Interviewer: How does an antibody grip a surface where methionine and leucine lie among charged and polar side chains? That is the problem posed by this largely helical site on a carrier domain-containing protein from Pseudomonas.

The target sequence is: MTGNLIEQKIRHFFIEDMVKDNVRNAASTDELDLDSLDQTELRVFLDEDFGIKFSELPDIDPFTTIEEIVEFIQKHSRIETV

The starting antibody Fv is: VH: QVQLQQWGAGLLKPSETLSLTCAVYGGSFRNVVWSWIRQPPGKGLEWIGEIDGSEGTNYNPSLKSRVTMSVDTSKNQFSLKVSSVTAADTAVYFCARVEISGVGLDVWGKGTTVTVSS VL: QSVLTQPPSASGTPGQRVSISCSGSSSNHYSKFVWWYQQLPGTAPKLLIFLNDERPSGVPDRFSGSKSGTSASLAISGLRSEDEADYYCAADDRSNGEDVFGTGTKVTVL

A model of the two together, with the target as the first chain:
């Protein structure tokens, strides 16, 4: 239910924080061409903003599209149910 | 436990502006999304829109020209305005919370009945 | 515009299995995840299933969800009188930034 707002946050991160201007016109399915430093910065962002602890997640492939990142967040960044 | 309490005017005349407020108790306002949903009498749920703490918004395209949502993080409140109401805006209005995650709308207010006279 | 279609009603007797379908328009780009909400008479909706097949704490395992291709399904096994409610699927329409509820299904326990 929040996938569209998650996408907005991811695009903001790439455009404003990482200064990846090519993301402005990229479709969510377009390949982003992220290098290893980009992948590291993205993982830090996902930990800080969505609480995703990669040290607890084995065998995660590098991210290639906005859609993939959004779906990963939806799957791994869940609130505790009471 | 997180609870939502909602209030606002329940009876409106055509052309008035609907204004509703939802307060959050017992939980964090950070890293969550706030949503308004309505349900006309005898009908299904209609998503109105959503807003986050940075005021990023998405609105139902059919309502977008008349809808405004806002947050007040200091009061743990978020609000809905719908301008130029008609009888078609008569519904029960729910506020709801979801954290910025894939869980969905996990906490709901009890609903506020809004009637637009004709 | 964006529509998630559900059958308007479904019914069963206590102990039976009831299934509810949810399908989107072919012209929209929906996320691959579906949510399900239960609305008991006179109450606010309640989250029942998230991310196609996951249950929040407190939801009995007789409620199950699935998704195959463009169609999602909610199943209620061991139907009970307290399951008489309206059920809504939901998804994100990524083409226009809209969150969409299904048309709703009234489940009646006979």
């Amino acid at each position: 239910m929040t996938g569209n707002l998650i996408e907005q946050k991811i695009r903001h991160f790439f455009i404003e924080d990482m200064v990846k201007d090519n993301v402005r016109n990229a479709a969510s399915t377009d390949e982003l061409d992220l290098d290893s430093l980009d992948q590291t910065e993205l993982r830090v962002f996902l930990d800080e903003d969505f609480g995703i602890k990669f040290s607890e997640l084995p065998d995660i492939d590098p991210f290639t599209t906005i859609e993939e990142i959004v779906e990963f967040i939806q799957k791994h960044s869940r609130i505790e149910t009471v | 436990q997180v609870q939502l309490q909602q209030w606002g005017a329940g009876l409106l005349k055509p052309s008035e502006t609907l204004s509703l407020t939802c307060a959050v108790y017992g939980g964090s306002f950070r890293n969550v999304v706030w949503s308004w949903i309505r349900q006309p009498p005898g009908k299904g749920l209609e998503w109105i829109g959503e807003i986050d703490g940075s005021e990023g918004t998405n609105y139902n395209p059919s309502l977008k020209s008349r809808v405004t949502m806002s947050v007040d993080t200091s009061k743990n409140q978020f609000s809905l305005k719908v301008s130029s109401v008609t009888a078609a805006d008569t519904a029960v209005y729910f506020c709801a919370r979801v954290e910025i995650s894939g869980v969905g709308l996990d906490v709901w207010g009890k609903g506020t009945t809004v009637t637009v006279s004709s | 515009q964006s529509v998630l279609t559900q059958p308007p009603s479904a019914s069963g007797t206590p102990g039976q299995r009831v299934s509810i379908s949810c399908s989107g328009s072919s012209s929209n780009h929906y996320s691959k995840f579906v949510w399900w909400y239960q609305q008991l008479p006179g109450t606010a909706p309640k989250l029942l299933i998230f991310l196609n097949d996951e249950r929040p704490s407190g939801v009995p395992d007789r409620f199950s969800g699935s998704k195959s291709g463009t169609s999602a399904s909610l199943a209620i096994s061991g139907l009970r009188s307290e399951d008489e409610a309206d059920y809504y699927c939901a998804a994100d329409d990524r083409s226009n930034g809209e969150d969409v509820f299904g048309t709703g299904t009234k489940v009646t326990v006979l």

Designer: Nothing here is measured; all structures and binding effects are model predictions. HC and LC mark the binder's heavy and light chains, each numbered sequentially, and residues without a chain label are the target's. Each trial makes a replacement in the reference, the best design so far.

Interviewer: LC D99V replaces a CDR-L3 aspartate resting against M1. Does it at least match the reference?

Designer: No, its predicted binding falls short. The model cannot place this variant reliably, so the contacts offer no explanation.

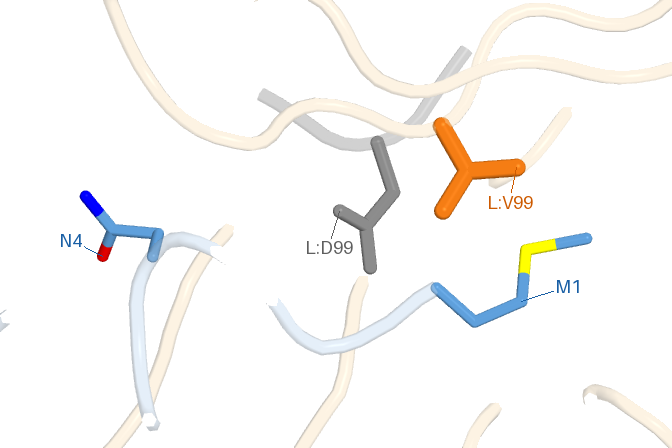
LC D99V near M1 and N4, with the old side chain gray, the new one orange and target residues blue. Here and below, any dashes link polar atoms that lie close in one sampled model; the discussion ignores those that don't recur across predictions.

Interviewer: LC D93L changes an aspartate that grazes N4. Does the modelled complex tighten or loosen?

Designer: It loosens greatly. No dependable structure emerges, but with so little direct contact, the aspartate may matter by shaping CDR-L3.

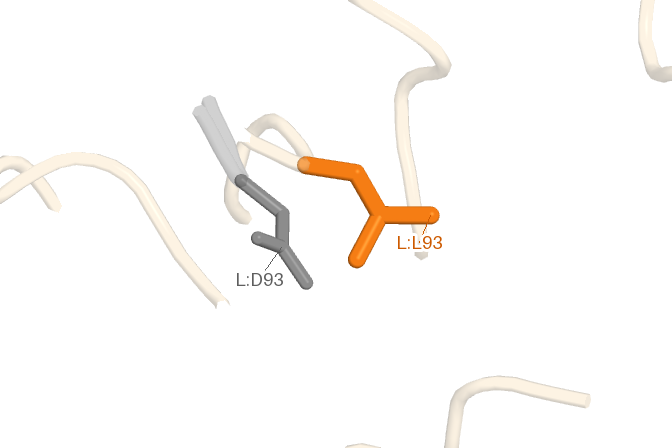
LC D93L, with no target residue close enough to draw.

Interviewer: LC D92 lies against M1 and hydrogen-bonds to Q74 and the G3 backbone. Is predicted binding stronger or weaker with LC D92L?

Designer: Far weaker. The variant's placement is uncertain, but a leucine side chain cannot form those hydrogen bonds, which probably contributes.

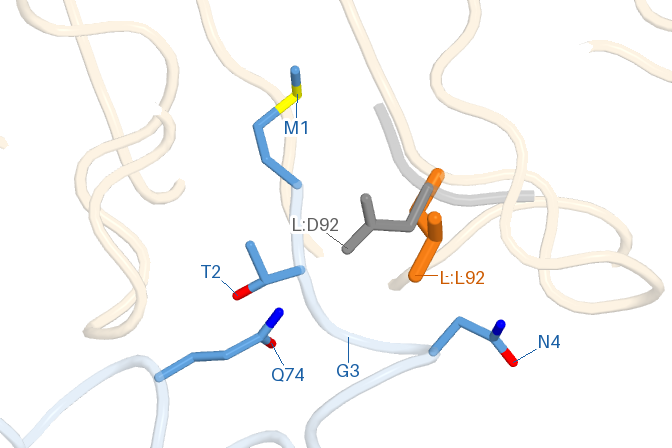
LC D92L with M1, T2, G3, N4 and Q74.

Interviewer: LC F33Y adds a hydroxyl to a CDR-L1 ring leaning on E71 and Q74. Is affinity expected to rise?

Designer: Yes, an increase is expected, and this becomes the reference. Tyrosine keeps the same partners, while HC N58 now meets L5 and LC L51 meets K75. The hydroxyl may suit these polar surroundings and subtly reseat the binder.

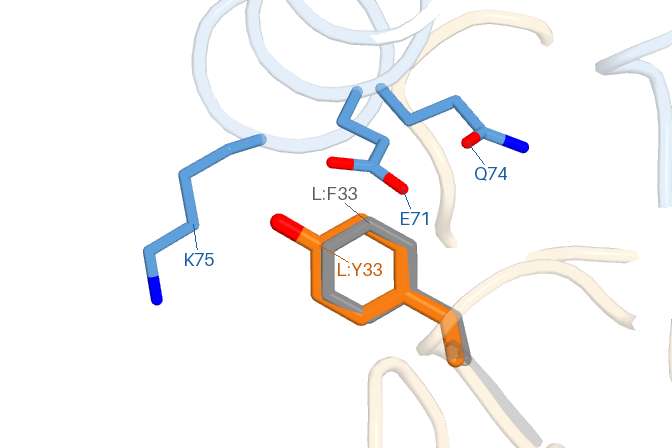
LC F33Y with E71, Q74 and K75.

Interviewer: LC L51W enlarges that CDR-L2 leucine touching K75. Does it bind less or more avidly in the model?

Designer: Much less avidly, by prediction, and with no trustworthy bound arrangement. Tryptophan may be too bulky for the space.

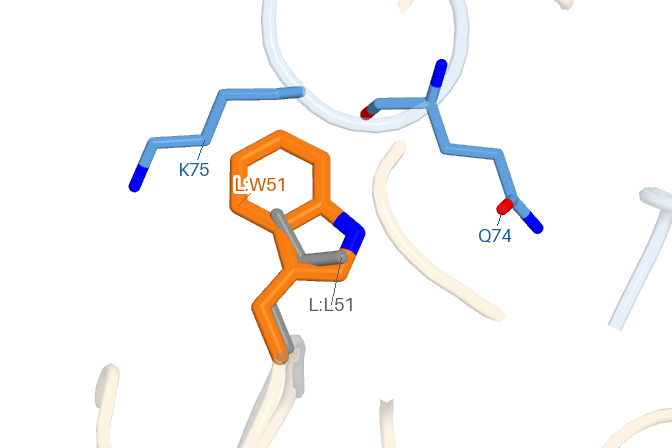
LC L51W laid onto the earlier design's pose, with Q74 and K75.

Interviewer: LC G97K puts lysine at a CDR-L3 glycine that just reaches N4. Is it at least as good as the reference?

Designer: Yes, it is predicted to surpass it, and we keep it. Lysine only brushes N4 and E7. Meanwhile, the LC D93 backbone hydrogen-bonds to N4, and HC N58 trades its L5 contact for a hydrogen bond to Q8. Positive charge near the acidic E7 plausibly helps.

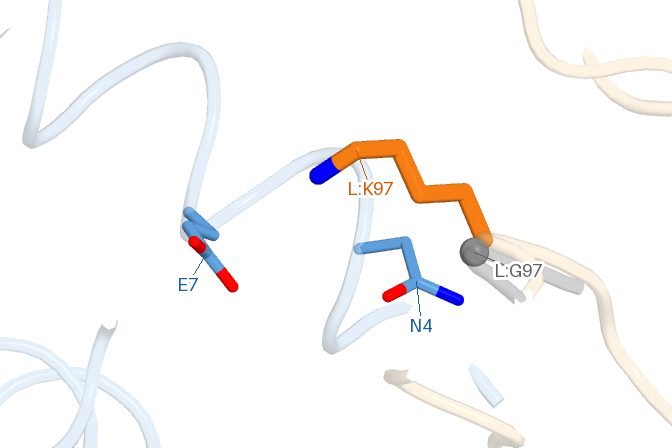
LC G97K with N4 and E7.

Interviewer: HC G56, in CDR-H2, skims L5. Does HC G56I tighten or loosen the computed complex?

Designer: It tightens it and is carried forward. Isoleucine settles against L5 and Q8, and LC R94 gains hydrogen bonds to N4 and the G3 backbone. The added hydrocarbon probably covers nonpolar surface that glycine leaves exposed.

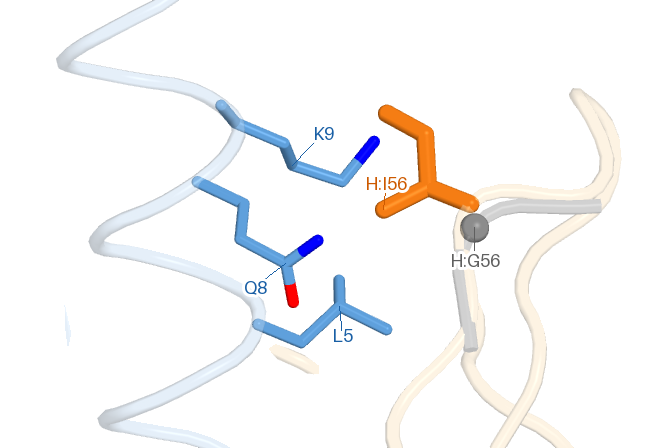
HC G56I with L5, Q8 and K9.

Interviewer: LC A91E puts a charge on a CDR-L3 position in faint contact with M1. Stronger or weaker?

Designer: Neither; predicted binding is about equal, so the reference stays. Glutamate makes no consistent target contact, which may be why its charge is tolerated.

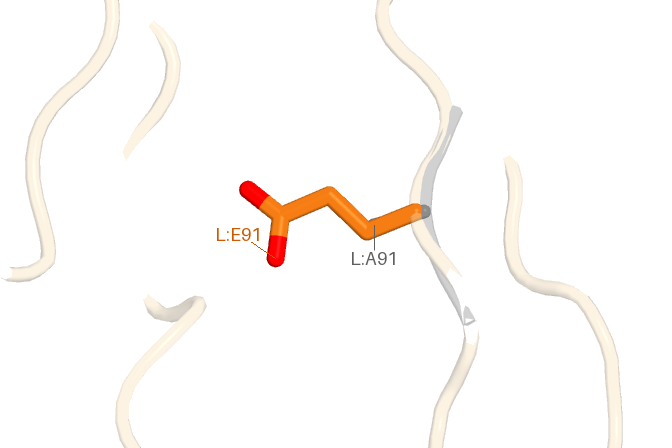
LC A91E, with no target residue near enough to show.

Interviewer: HC V98A trims a CDR-H3 valine pressed against M1 and T2. Should we expect higher affinity?

Designer: Yes, a rise is predicted, making this the reference. Alanine hardly reaches T2, and LC A90 leaves M1. However, LC K32 gains a salt bridge to E71, and LC Y33 hydrogen-bonds to the E71 backbone. Less bulk may let the light chain sit better on that helix.

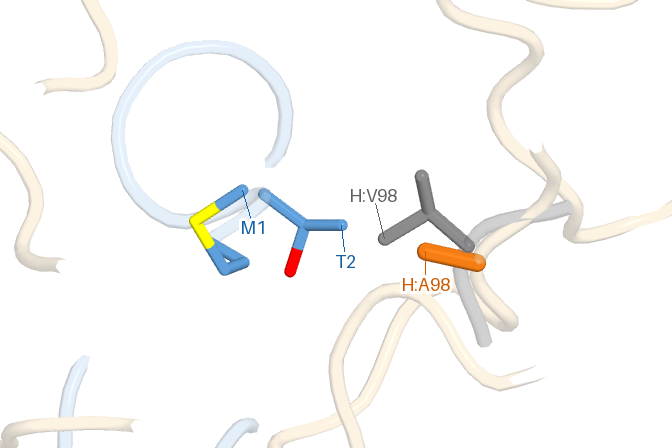
HC V98A with M1 and T2.

Interviewer: LC L51 now rests on Q74 and K75. Would LC L51K bind less or more avidly?

Designer: Far less avidly, the model says. Lysine hydrogen-bonds to the Q74 backbone, but leucine's packing is gone, as are heavy-chain hydrogen bonds to T2, Q8 and Q74. Repulsion from K75 and R78 may contribute. Together with the tryptophan result, this suggests a place for a medium-sized nonpolar residue.

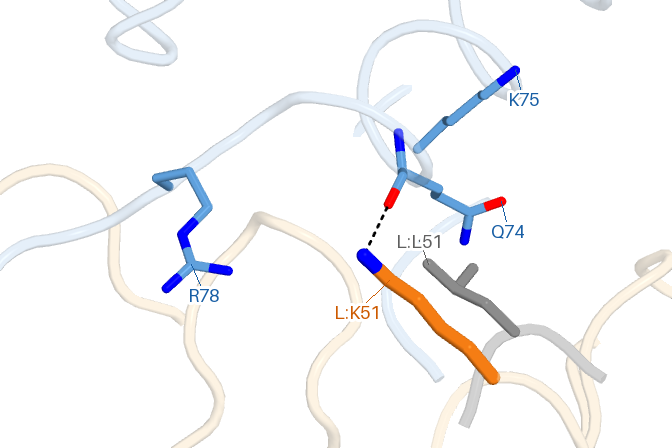
LC L51K with Q74, K75 and R78.

Interviewer: LC D92L comes up again on the current reference, where the aspartate contacts M1 and hydrogen-bonds to Q74 and the M1 and G3 backbones. Does it clear the bar?

Designer: No, predicted binding falls far short. Leucine sits against M1 and G3 without those bonds, and hydrogen bonds from LC Y33, LC D93 and LC R94 to E71, N4 and G3, respectively, also disappear. Nonpolar contact apparently cannot replace this polar network.

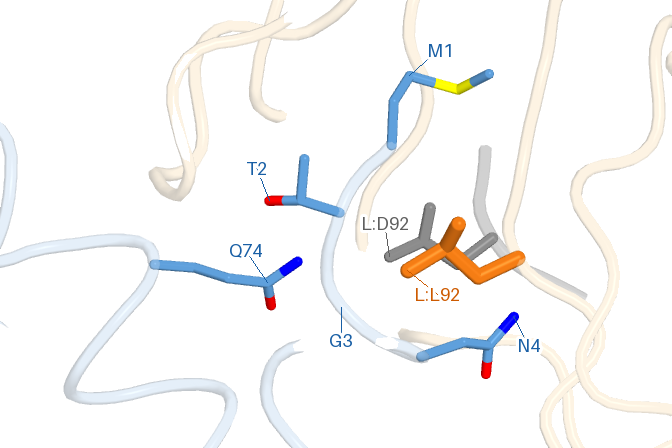
LC D92L beside M1, T2, G3, N4 and Q74.

Interviewer: HC G104V adds a side chain where CDR-H3 scarcely meets M1. Is the modelled complex tighter or looser?

Designer: Looser. Valine does press on M1, and new hydrogen bonds form elsewhere, but the LC K32 salt bridge goes, along with bonds from HC N58 to Q8 and the HC S101 backbone to T2. Extra bulk here may shift the interface.

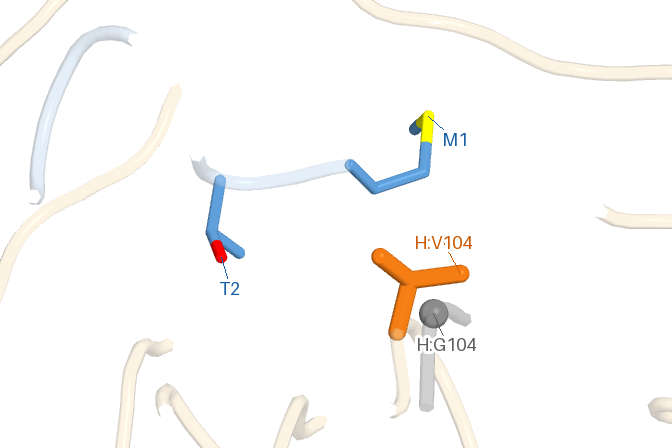
HC G104V with M1 and T2.

Interviewer: HC S101, also in CDR-H3, touches S77 and makes that backbone bond to T2. Is HC S101N stronger or weaker?

Designer: About equal in predicted binding, so serine stays. Asparagine keeps both interactions, suggesting that another compact polar residue fits. Elsewhere, LC H29 gains packing against E67 while LC Y33 loses its hydrogen bond to E71.

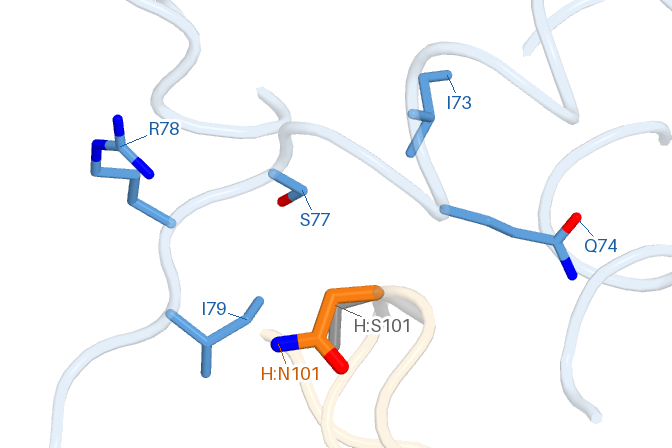
HC S101N with I73, Q74, S77, R78 and I79.

Interviewer: HC S101I replaces the same serine, which contacts T2 and S77. Is an increase in affinity expected?

Designer: No, a decrease is expected. Isoleucine still meets S77, but the backbone bond to T2 is lost, as are the salt bridge and hydrogen bond to E71 and HC N31's contact with I79. Branching close to the backbone may displace the loop.

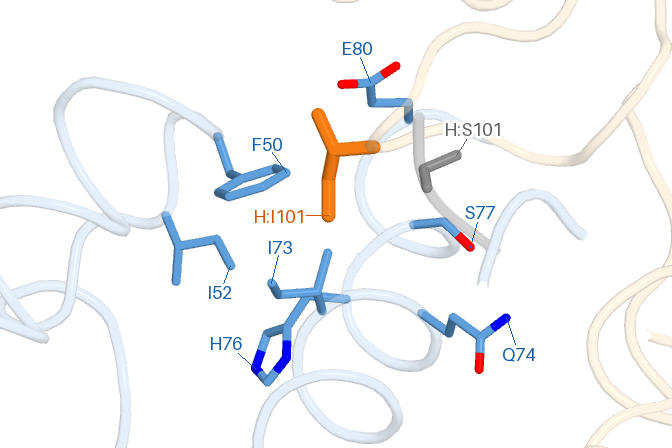
HC S101I with target residues including F50, I73, Q74 and S77.

Interviewer: LC R94A removes a CDR-L3 arginine that forms salt bridges with E7 and E67, lies along E7 and V70, and hydrogen-bonds to N4 and the G3 backbone. Does it bind less or more avidly?

Designer: Less avidly, according to the prediction. Alanine only skirts N4 and E7. LC Y30 picks up V70, but LC H29 loses its hydrogen bond to E67, and LC K97 loses a salt bridge it makes with E7 in the reference. Arginine's reach and charge probably suit this acidic patch.

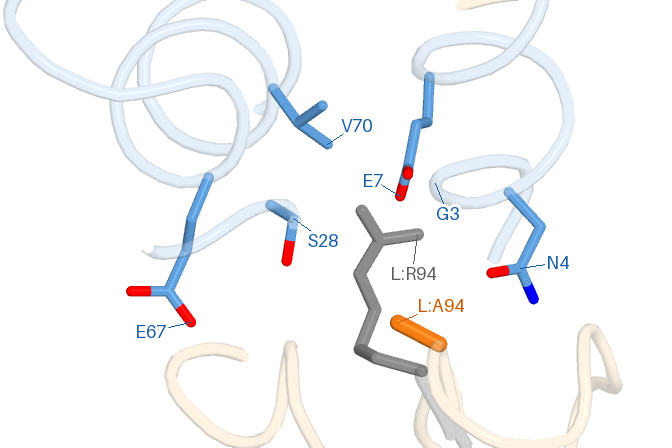
LC R94A with G3, N4, E7, S28, E67 and V70.

Interviewer: Which design ranks highest overall?

Designer: LC F33Y + LC G97K + HC G56I + HC V98A, which is predicted to bind far better than the start and has a confidently modelled interface.

Its sequence is: VH: QVQLQQWGAGLLKPSETLSLTCAVYGGSFRNVVWSWIRQPPGKGLEWIGEIDGSEITNYNPSLKSRVTMSVDTSKNQFSLKVSSVTAADTAVYFCARAEISGVGLDVWGKGTTVTVSS VL: QSVLTQPPSASGTPGQRVSISCSGSSSNHYSKYVWWYQQLPGTAPKLLIFLNDERPSGVPDRFSGSKSGTSASLAISGLRSEDEADYYCAADDRSNKEDVFGTGTKVTVL

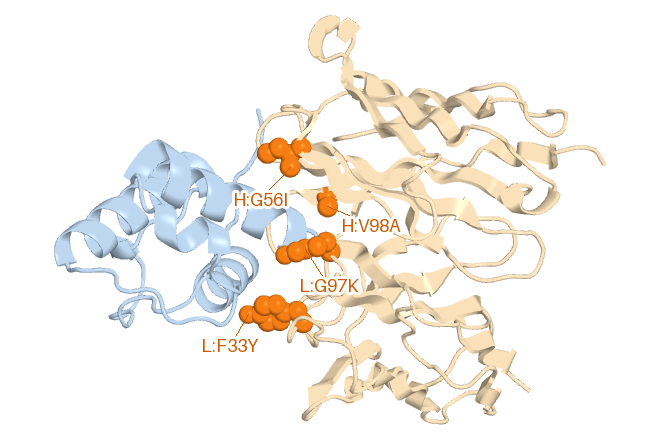
The whole final complex, with the target pale blue, the binder pale orange and side chains differing from the start as orange spheres.

Interviewer: So what does this target want from a binder?

Designer: The predictions favor a polar CDR-L3. LC D92 bonds to the target's N-terminal backbone, while LC R94 and LC K97 bring positive charge to E7. LC D93 and LC D99 are also preferred to the nonpolar replacements tried, for less clear reasons.

They favor nonpolar cover for L5 from HC I56, alongside the untested HC V33 and HC I100. The helix bearing E71, Q74 and K75 suits a hydroxyl-bearing ring at LC Y33 and a moderate aliphatic side chain at LC L51, where tryptophan and lysine are best avoided.

In CDR-H3, they favor small residues at HC A98 and HC G104 and a compact polar one at HC S101. They argue against adding bulk around M1 or trading hydrogen bonds for hydrophobic contact there.